The target was the methylated-DNA--protein-cysteine methyltransferase of Candidatus Cloacimonadota.

Target sequence: MSERVFYNSPDGFFHLLLEIEEETIMSMNFCPAQVSSQPSNDLEREIFRQFDLYFTGRSKEFDLPFFATGTVFQLMVWEEVMRIPYGKTLTYKEIAERIANPNASRAVGRALNKNPVPILIPCHRVIGSKGKLTGYGAGIAIKKKLLELERSNL

Starting minibinder sequence: MTIDEMAAMAERKAPELEEMLKDDPDFERTGLKVIIVMAENENGEPRKFRIILKAGKVISVVQR

The two are predicted to dock like this:
Amino acid sequence: MSERVFYNSPDGFFHLLLEIEEETIMSMNFCPAQVSSQPSNDLEREIFRQFDLYFTGRSKEFDLPFFATGTVFQLMVWEEVMRIPYGKTLTYKEIAERIANPNASRAVGRALNKNPVPILIPCHRVIGSKGKLTGYGAGIAIKKKLLELERSNL
Amino acid sequence: MTIDEMAAMAERKAPELEEMLKDDPDFERTGLKVIIVMAENENGEPRKFRIILKAGKVISVVQR
Repeated sequence: MSERVFYNSPDGFFHLLLEIEEETIMSMNFCPAQVSSQPSNDLEREIFRQFDLYFTGRSKEFDLPFFATGTVFQLMVWEEVMRIPYGKTLTYKEIAERIANPNASRAVGRALNKNPVPILIPCHRVIGSKGKLTGYGAGIAIKKKLLELERSNL
Repeated sequence: MTIDEMAAMAERKAPELEEMLKDDPDFERTGLKVIIVMAENENGEPRKFRIILKAGKVISVVQR
């Protein structure tokens, strides 16, 4: 049984729809502004607490339970992305090199667009060559804002 | 949730996960599904794990 939770960041810029099953985050998507849900259990209260800390620059890590499924290739990409420190970035080519497939930059981009839990798997930290902000499932404005948030709280 | 509970959930959800991946060339070649989870270890500590399924069964669980 799936539960839908709407979360709005304290500054009102970020709006998230989370889908939760069995006390586990199954997906997250950026969405249009909605009335924020009222957390109804301990997990939801912790979700709101950790995201509030992240979006106000007071925390750089999450330890929320999540469940992200994909192909072997997608997993290889997502695991390397999860190693990118807060406030740092890598290029698509650098990720492709780290998974020992240096010609796979476009496939890396496609795998990042399939990320079921953005922010928790920080695909916003992967950028184009020469610092270009290309490709983000939720749009470039959100990617830019996330990168600015992290950079300003180093 | 503990890693054991997450692995059990992965097996229960295997048919849905297969449906999501049925047209993916990587899945057709390997028959493997992979899951990244954040779950609690034996000591209640949250850790990242990789779970691999084949034919609806968990065949590997590795802490990352």

All structures and changes in binding were predicted computationally, and none was measured in the laboratory.

The first candidate carried M9Y/I36M. In the starting binder, Met9 on the first helix lay against target Glu22, Thr24, Met26 and Phe67, while Ile36 on the first strand contacted target Phe66, Leu75, Trp78, Glu79 and Met82 and formed a backbone hydrogen bond with Ala68. The candidate was predicted to bind more weakly. It could not be placed reliably on the target, so its contacts were unknown, and the starting design remained the parent.

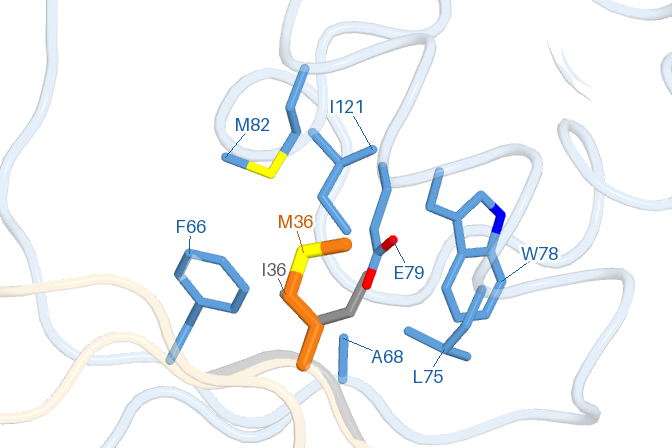
I36M is shown with the old side chain in gray, the new one in orange and target residues, including Phe66, Leu75 and Trp78, in blue. Here and below, any dashes link polar atoms that lie close in one sampled model; the text follows the consensus of the predictions, so the two can differ.

K13L/L17F altered the binder's first helix, where Lys13 formed a salt bridge with target Glu21 and touched Met26, and Leu17 rested on target Phe67 and Thr69. Computed binding went down sharply, and no dependable complex emerged. Leucine cannot keep the salt bridge, and phenylalanine may have crowded the helix against the target, but the two effects could not be separated.

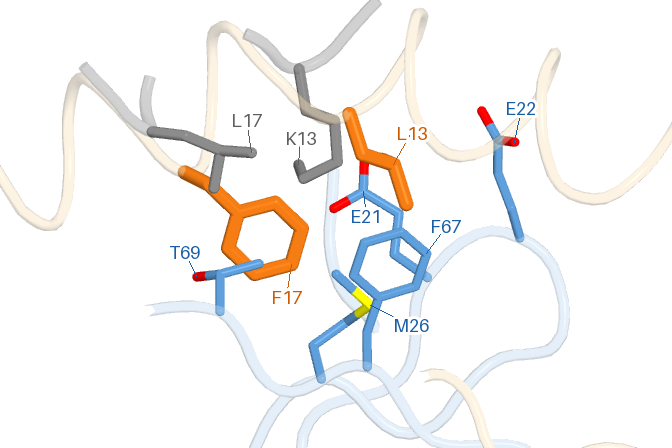
K13L and L17F are shown with target Glu21, Met26, Phe67 and Thr69.

In V34Q/K48E, the replaced Val34 had touched target Val72 and Leu75 and hydrogen-bonded through its backbone to Thr69 and Gly70. Binder Lys48 had leaned on target Met82. This candidate was much less likely to bind, by the model, and its position was uncertain. A longer, polar glutamine plausibly suited the two aliphatic target residues poorly, although the charge reversal could also have contributed.

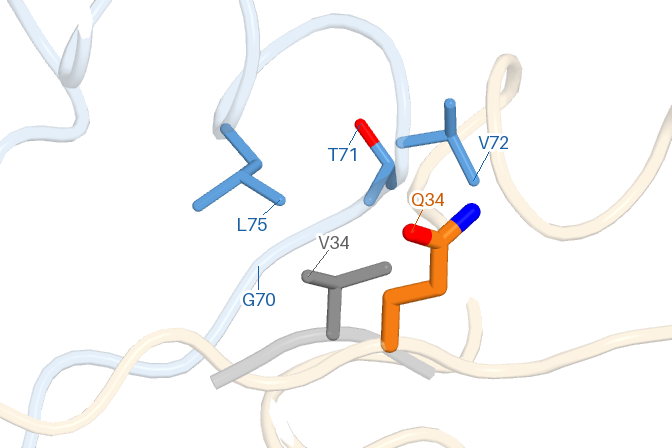
V34Q, overlaid on the parent's pose, is shown with target Gly70, Val72 and Leu75.

D24H/I36S changed binder Asp24, a loop residue against target Thr71, and Ile36, which faced the hydrophobic patch around target Phe66, Leu75 and Trp78. The modelled interaction became far weaker. No trustworthy contacts were available, but serine is small and polar and would probably have left much of that patch uncovered.

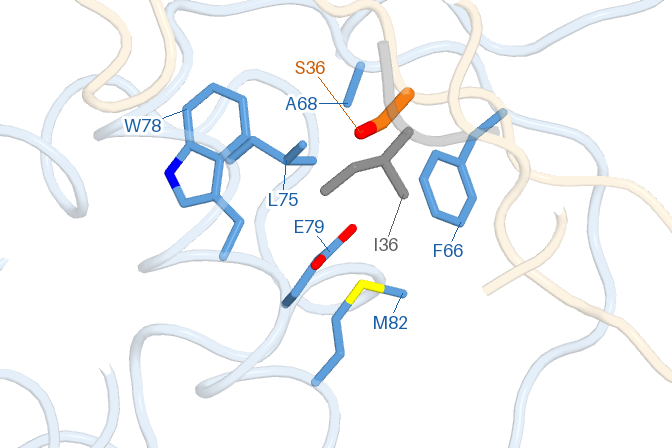
I36S, superimposed on the parent's pose, appears among target Phe66, Leu75, Trp78 and Met82.

M9I/I36M put a β-branched residue where binder Met9 had reached from target Glu22 to Phe67, and an unbranched one where Ile36 had met the hydrophobic patch. The candidate was expected to be a weaker binder, and its placement was unresolved. Isoleucine favors helices less than methionine does, while methionine loses more flexibility on burial, so either substitution might have carried a cost.

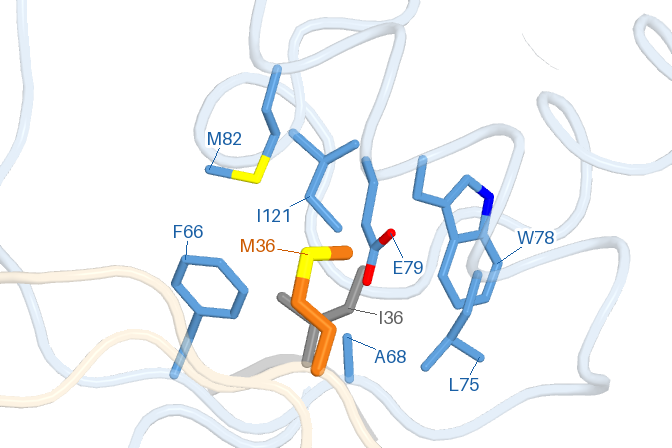
I36M is drawn beside target Phe66, Leu75, Met82 and Ile121.

R12L/I36M combined the same strand substitution with replacement of binder Arg12, the salt-bridge partner of target Glu22. Computed binding fell, again without a reliable bound structure. Losing the charge pair may have mattered. However, I36M had now accompanied a decline with three different partners, which suggested, without isolating it, that methionine suited the patch less well than isoleucine.

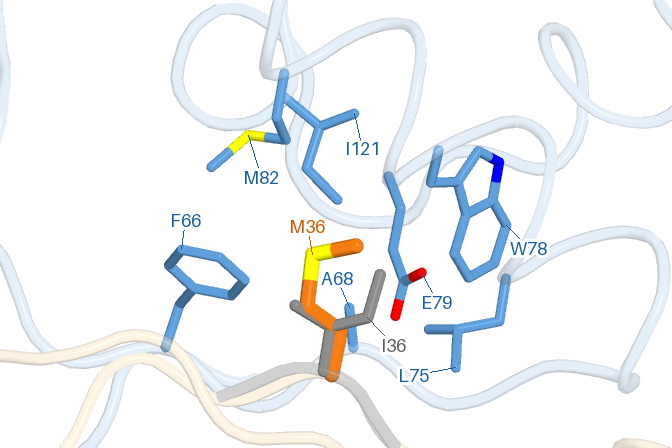
I36M is shown with target Ala68, Leu75, Trp78 and Glu79.

M9N/A10M replaced two adjacent binder residues that both contacted target Phe67, with Met9 also touching Glu22, Thr24 and Met26. The candidate was predicted to bind far more weakly, and the model settled on no clear arrangement. Asparagine offers little nonpolar surface and is a poor helix former, and methionine may not have fitted the space that alanine occupied beside the aromatic ring.

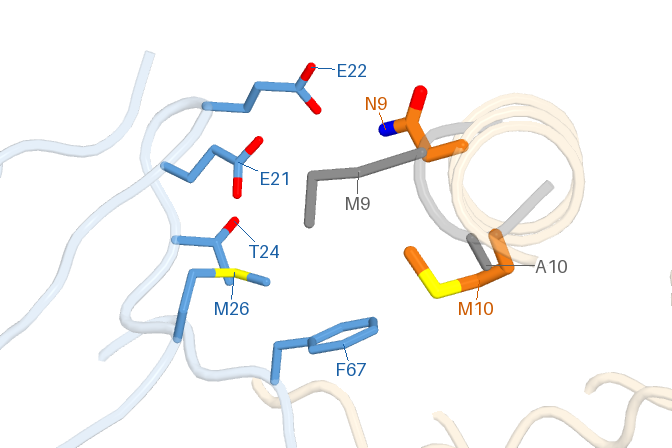
M9N and A10M appear with target Glu22, Thr24, Met26 and Phe67.

K13N/I35Q introduced amides at binder Lys13, which paired with target Glu21, and at Ile35, which lay against target Phe67 and Thr69. The modelled interaction weakened, and the new contacts could not be assigned. Loss of the salt bridge and a more polar neighbor for Phe67 were both plausible causes.

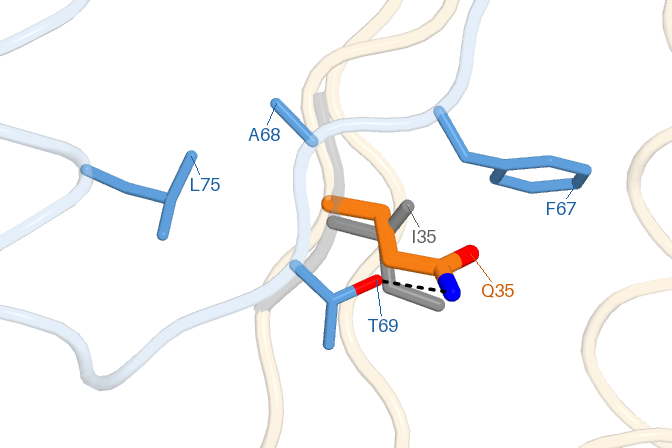
I35Q is shown with target Phe67, Ala68, Thr69 and Leu75.

The next candidate was M38L/R64E. Binder Met38 ran along target Asp63, Leu64, Pro65 and Phe66, sharing a backbone hydrogen bond with Phe66, and binder Arg64 formed a salt bridge with target Glu79 close to target Arg83. Computed binding dropped steeply, leaving no credible complex. Leucine may have lacked the reach of methionine, or the new glutamate may have been repelled by Glu79.

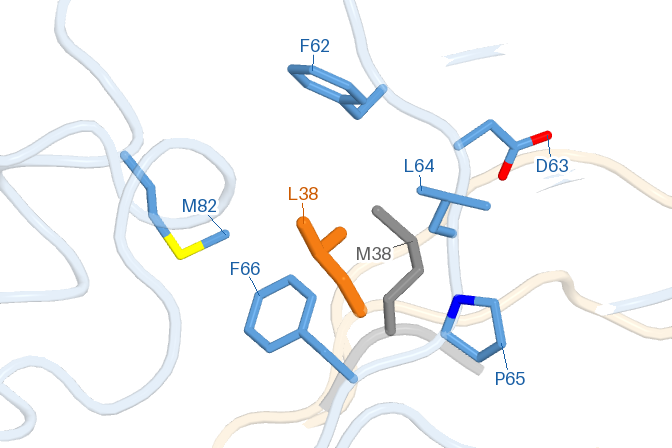
M38L is drawn alongside target Asp63, Leu64, Pro65 and Phe66.

A10F/D24N enlarged binder Ala10, next to target Phe67, and removed the charge of Asp24, next to target Thr71. By the model, this candidate was far less likely to bind, and its docking was uncertain. Together with the A10M candidate, it suggested that position 10 had little room, although neither enlargement was tested alone.

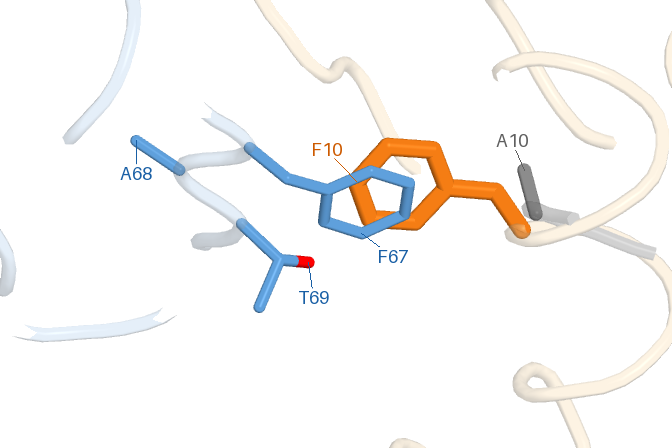
A10F, laid over the parent's pose, is shown with target Phe67, Ala68 and Thr69.

D24T/R50M changed the same loop contact with target Thr71, along with binder Arg50, which reached from the second strand to form a salt bridge with target Glu79. The candidate was expected to be a weaker binder and gave no dependable geometry. Methionine could not replace the charge pair, but a cost from losing Asp24 was equally possible.

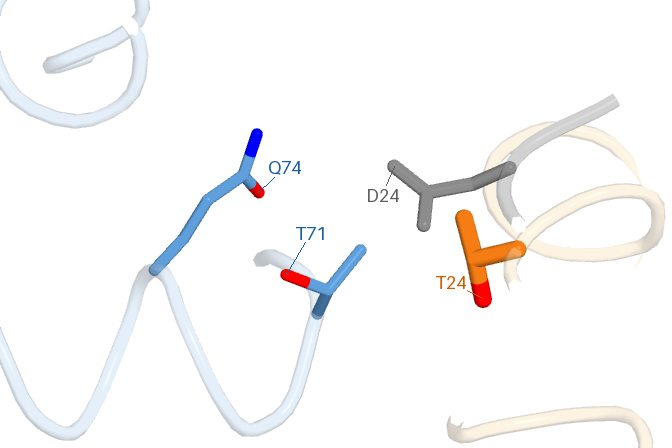
D24T appears beside target Thr71 and Gln74.

M6F/M9L replaced two helix methionines of the binder that both touched target Thr24, with Met9 extending to Glu22, Met26 and Phe67. The modelled interaction became much weaker, with no reliable placement. A rigid ring and a branched chain may have followed this surface less readily than the flexible originals. The starting design was still the parent.

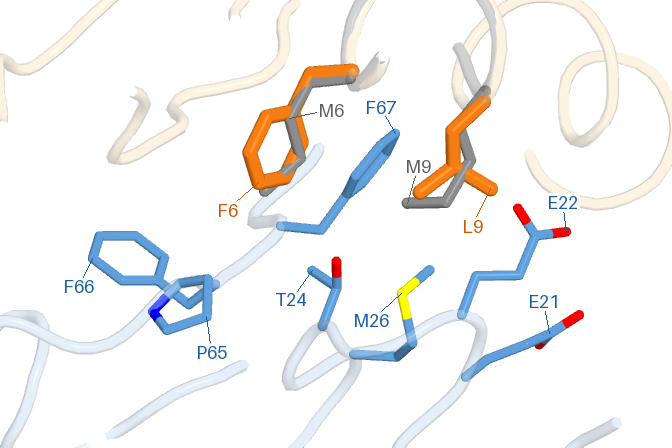
M6F and M9L are shown with target Glu22, Thr24, Met26 and Phe67.

I36L/R64L placed leucines at binder Ile36, on the hydrophobic patch, and at Arg64, which paired with target Glu79 near the like charge of target Arg83. The candidate was predicted to bind far more tightly and became the parent. Binder Leu36 kept the backbone bond to target Ala68 and the contacts with Phe66, Leu75 and Met82, and reached Ile121 instead of Trp78 and Glu79. Binder Leu64 rested against target Glu79. Elsewhere, binder Lys33 gained a hydrogen bond to target Thr69, while binder Asp26 and Ile35 lost contact with Thr71 and Thr69, respectively. Branching farther from the backbone may have improved the fit at position 36, and removing arginine may have relieved repulsion from Arg83, but neither could be credited alone.

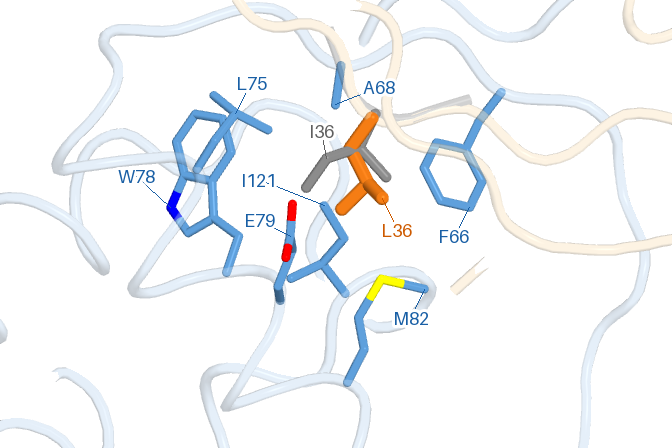
I36L is drawn among target Phe66, Leu75, Trp78, Met82 and Ile121.

On this parent, M1P/V34A changed binder Met1, which only grazed target Glu22 and Thr24, and Val34, which contacted target Val72 and Leu75. Computed binding went up, and both substitutions were carried forward. Pro1 lay against target Glu23 and Pro65, while Ala34 kept both nonpolar contacts and made a backbone hydrogen bond with target Gly70. Binder Leu21, Asp26 and Leu36 picked up target Gly70, Thr71 and Trp78, respectively, and binder Lys33 let go of Thr69. The smaller alanine may have let the strand sit closer, and proline may have added a firmer terminal contact.

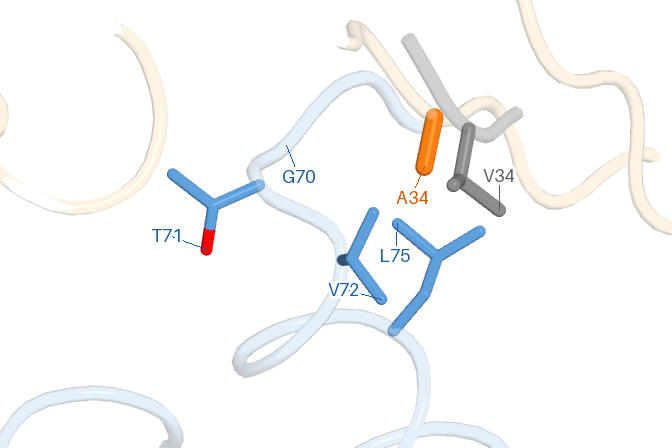
V34A is shown with target Gly70, Thr71, Val72 and Leu75.

D23G/K33V involved binder Asp23, a loop residue with no lasting target contact, and Lys33, a strand residue that only brushed target Gly70. The candidate was expected to be a much stronger binder and became the parent. Gly23 made no consistent contact, and Val33 only skimmed target Thr69 and Gly70, so the contacts did not explain the gain. Valine's preference for strands or glycine's freedom in loops might have favored the binder's bound shape.

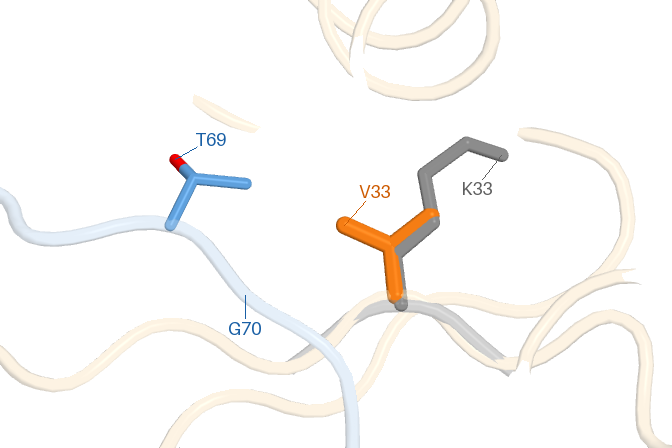
K33V appears with target Thr69 and Gly70.

E18A/K48P replaced binder Glu18, a helix residue without a regular partner on the target, and Lys48, which lay on target Met82. Computed binding was essentially unchanged, and the parent was kept. Ala18 likewise made no stable contact and Pro48 hardly reached Met82, suggesting that the lysine's contact contributed little.

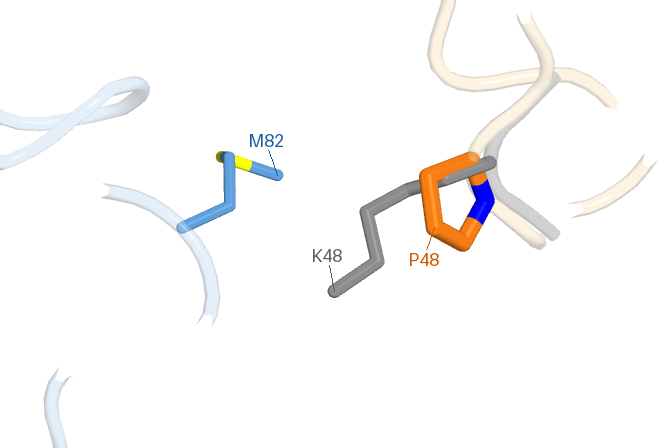
K48P is shown beside target Met82.

K13A/L21D shortened binder Lys13, which engaged target Glu21 and Met26, and put a charge at Leu21, which covered target Gly70. The candidate was predicted to bind more weakly and was set aside. Ala13 lost both contacts and Asp21 made only glancing contact with target Gly70 and Thr71, although binder Ile35 regained target Thr69. The missing salt bridge, the reduced nonpolar packing or both probably accounted for the decline.

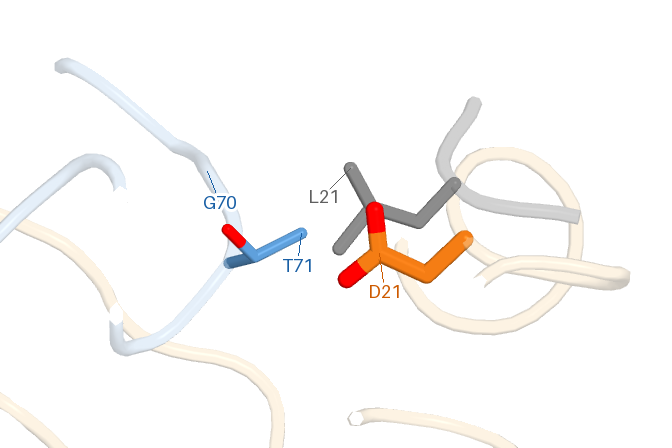
L21D is drawn with target Gly70 and Thr71.

M9K/I35V changed binder Met9, then against target Glu22, Thr24 and Phe67, and Ile35, also against Phe67. The modelled interaction stayed about the same, and neither substitution was retained. Lys9 formed salt bridges with target Glu21 and Glu22, hydrogen-bonded to the Glu21 backbone and lay along Met26 and Phe67. Val35 still touched Phe67, and binder Leu36 added target Met82. The cost of removing water from the charged groups, or the smaller side chain at position 35, may have offset the new bonds.

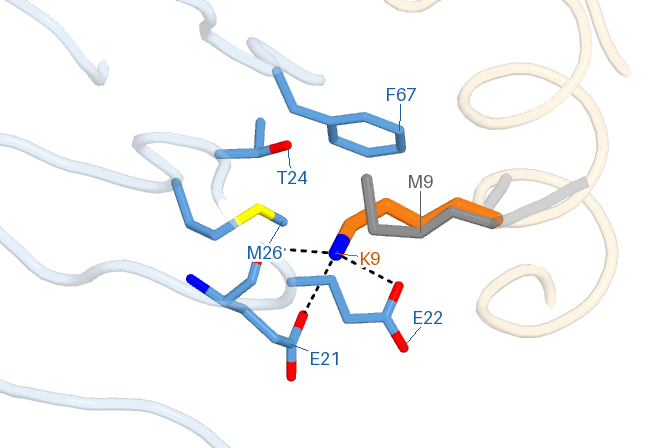
M9K is shown with target Glu21, Glu22, Met26 and Phe67.

The best design overall was the D23G/K33V candidate, which differed from the start by M1P/D23G/K33V/V34A/I36L/R64L. It was predicted to bind far more tightly than the starting design, with a confidently modelled interface.

Final sequence: PTIDEMAAMAERKAPELEEMLKGDPDFERTGLVAILVMAENENGEPRKFRIILKAGKVISVVQL

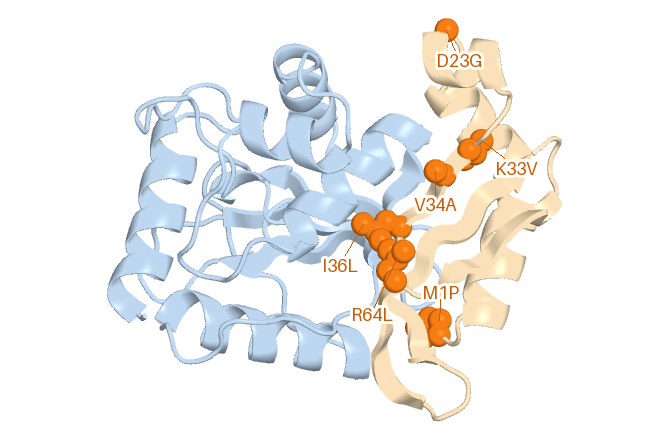
The whole final complex is shown with the target in pale blue, the binder in pale orange and the side chains that differ from the start as orange spheres.

Taken together, the predictions favored a binder strand whose backbone at positions 34, 36 and 38 paired with target Gly70, Ala68 and Phe66. Its preferred side chains were a small nonpolar residue at 34 against target Val72 and Leu75, leucine at 36 among Phe66, Leu75, Trp78 and Ile121, and methionine at 38. Target Phe67 was best surrounded by a small binder residue at 10, aliphatic residues at 17, 35 and 37, and a long, flexible chain at 9. At the edges, the best design kept salt bridges from binder Arg12, Lys13 and Arg50 to target Glu22, Glu21 and Glu79, respectively, with binder Leu21 and Asp24 on target Gly70 and Thr71. It also had proline at 1, glycine at 23, valine at 33 and uncharged leucine at 64.

The predictions disfavored candidates with bulk at binder positions 6, 10 or 17, polar side chains at 34 to 36, methionine at 36, acids at 21 or 64, or any tested replacement of Lys13 or Asp24. Because all substitutions came in pairs, these preferences at single positions remained inferences.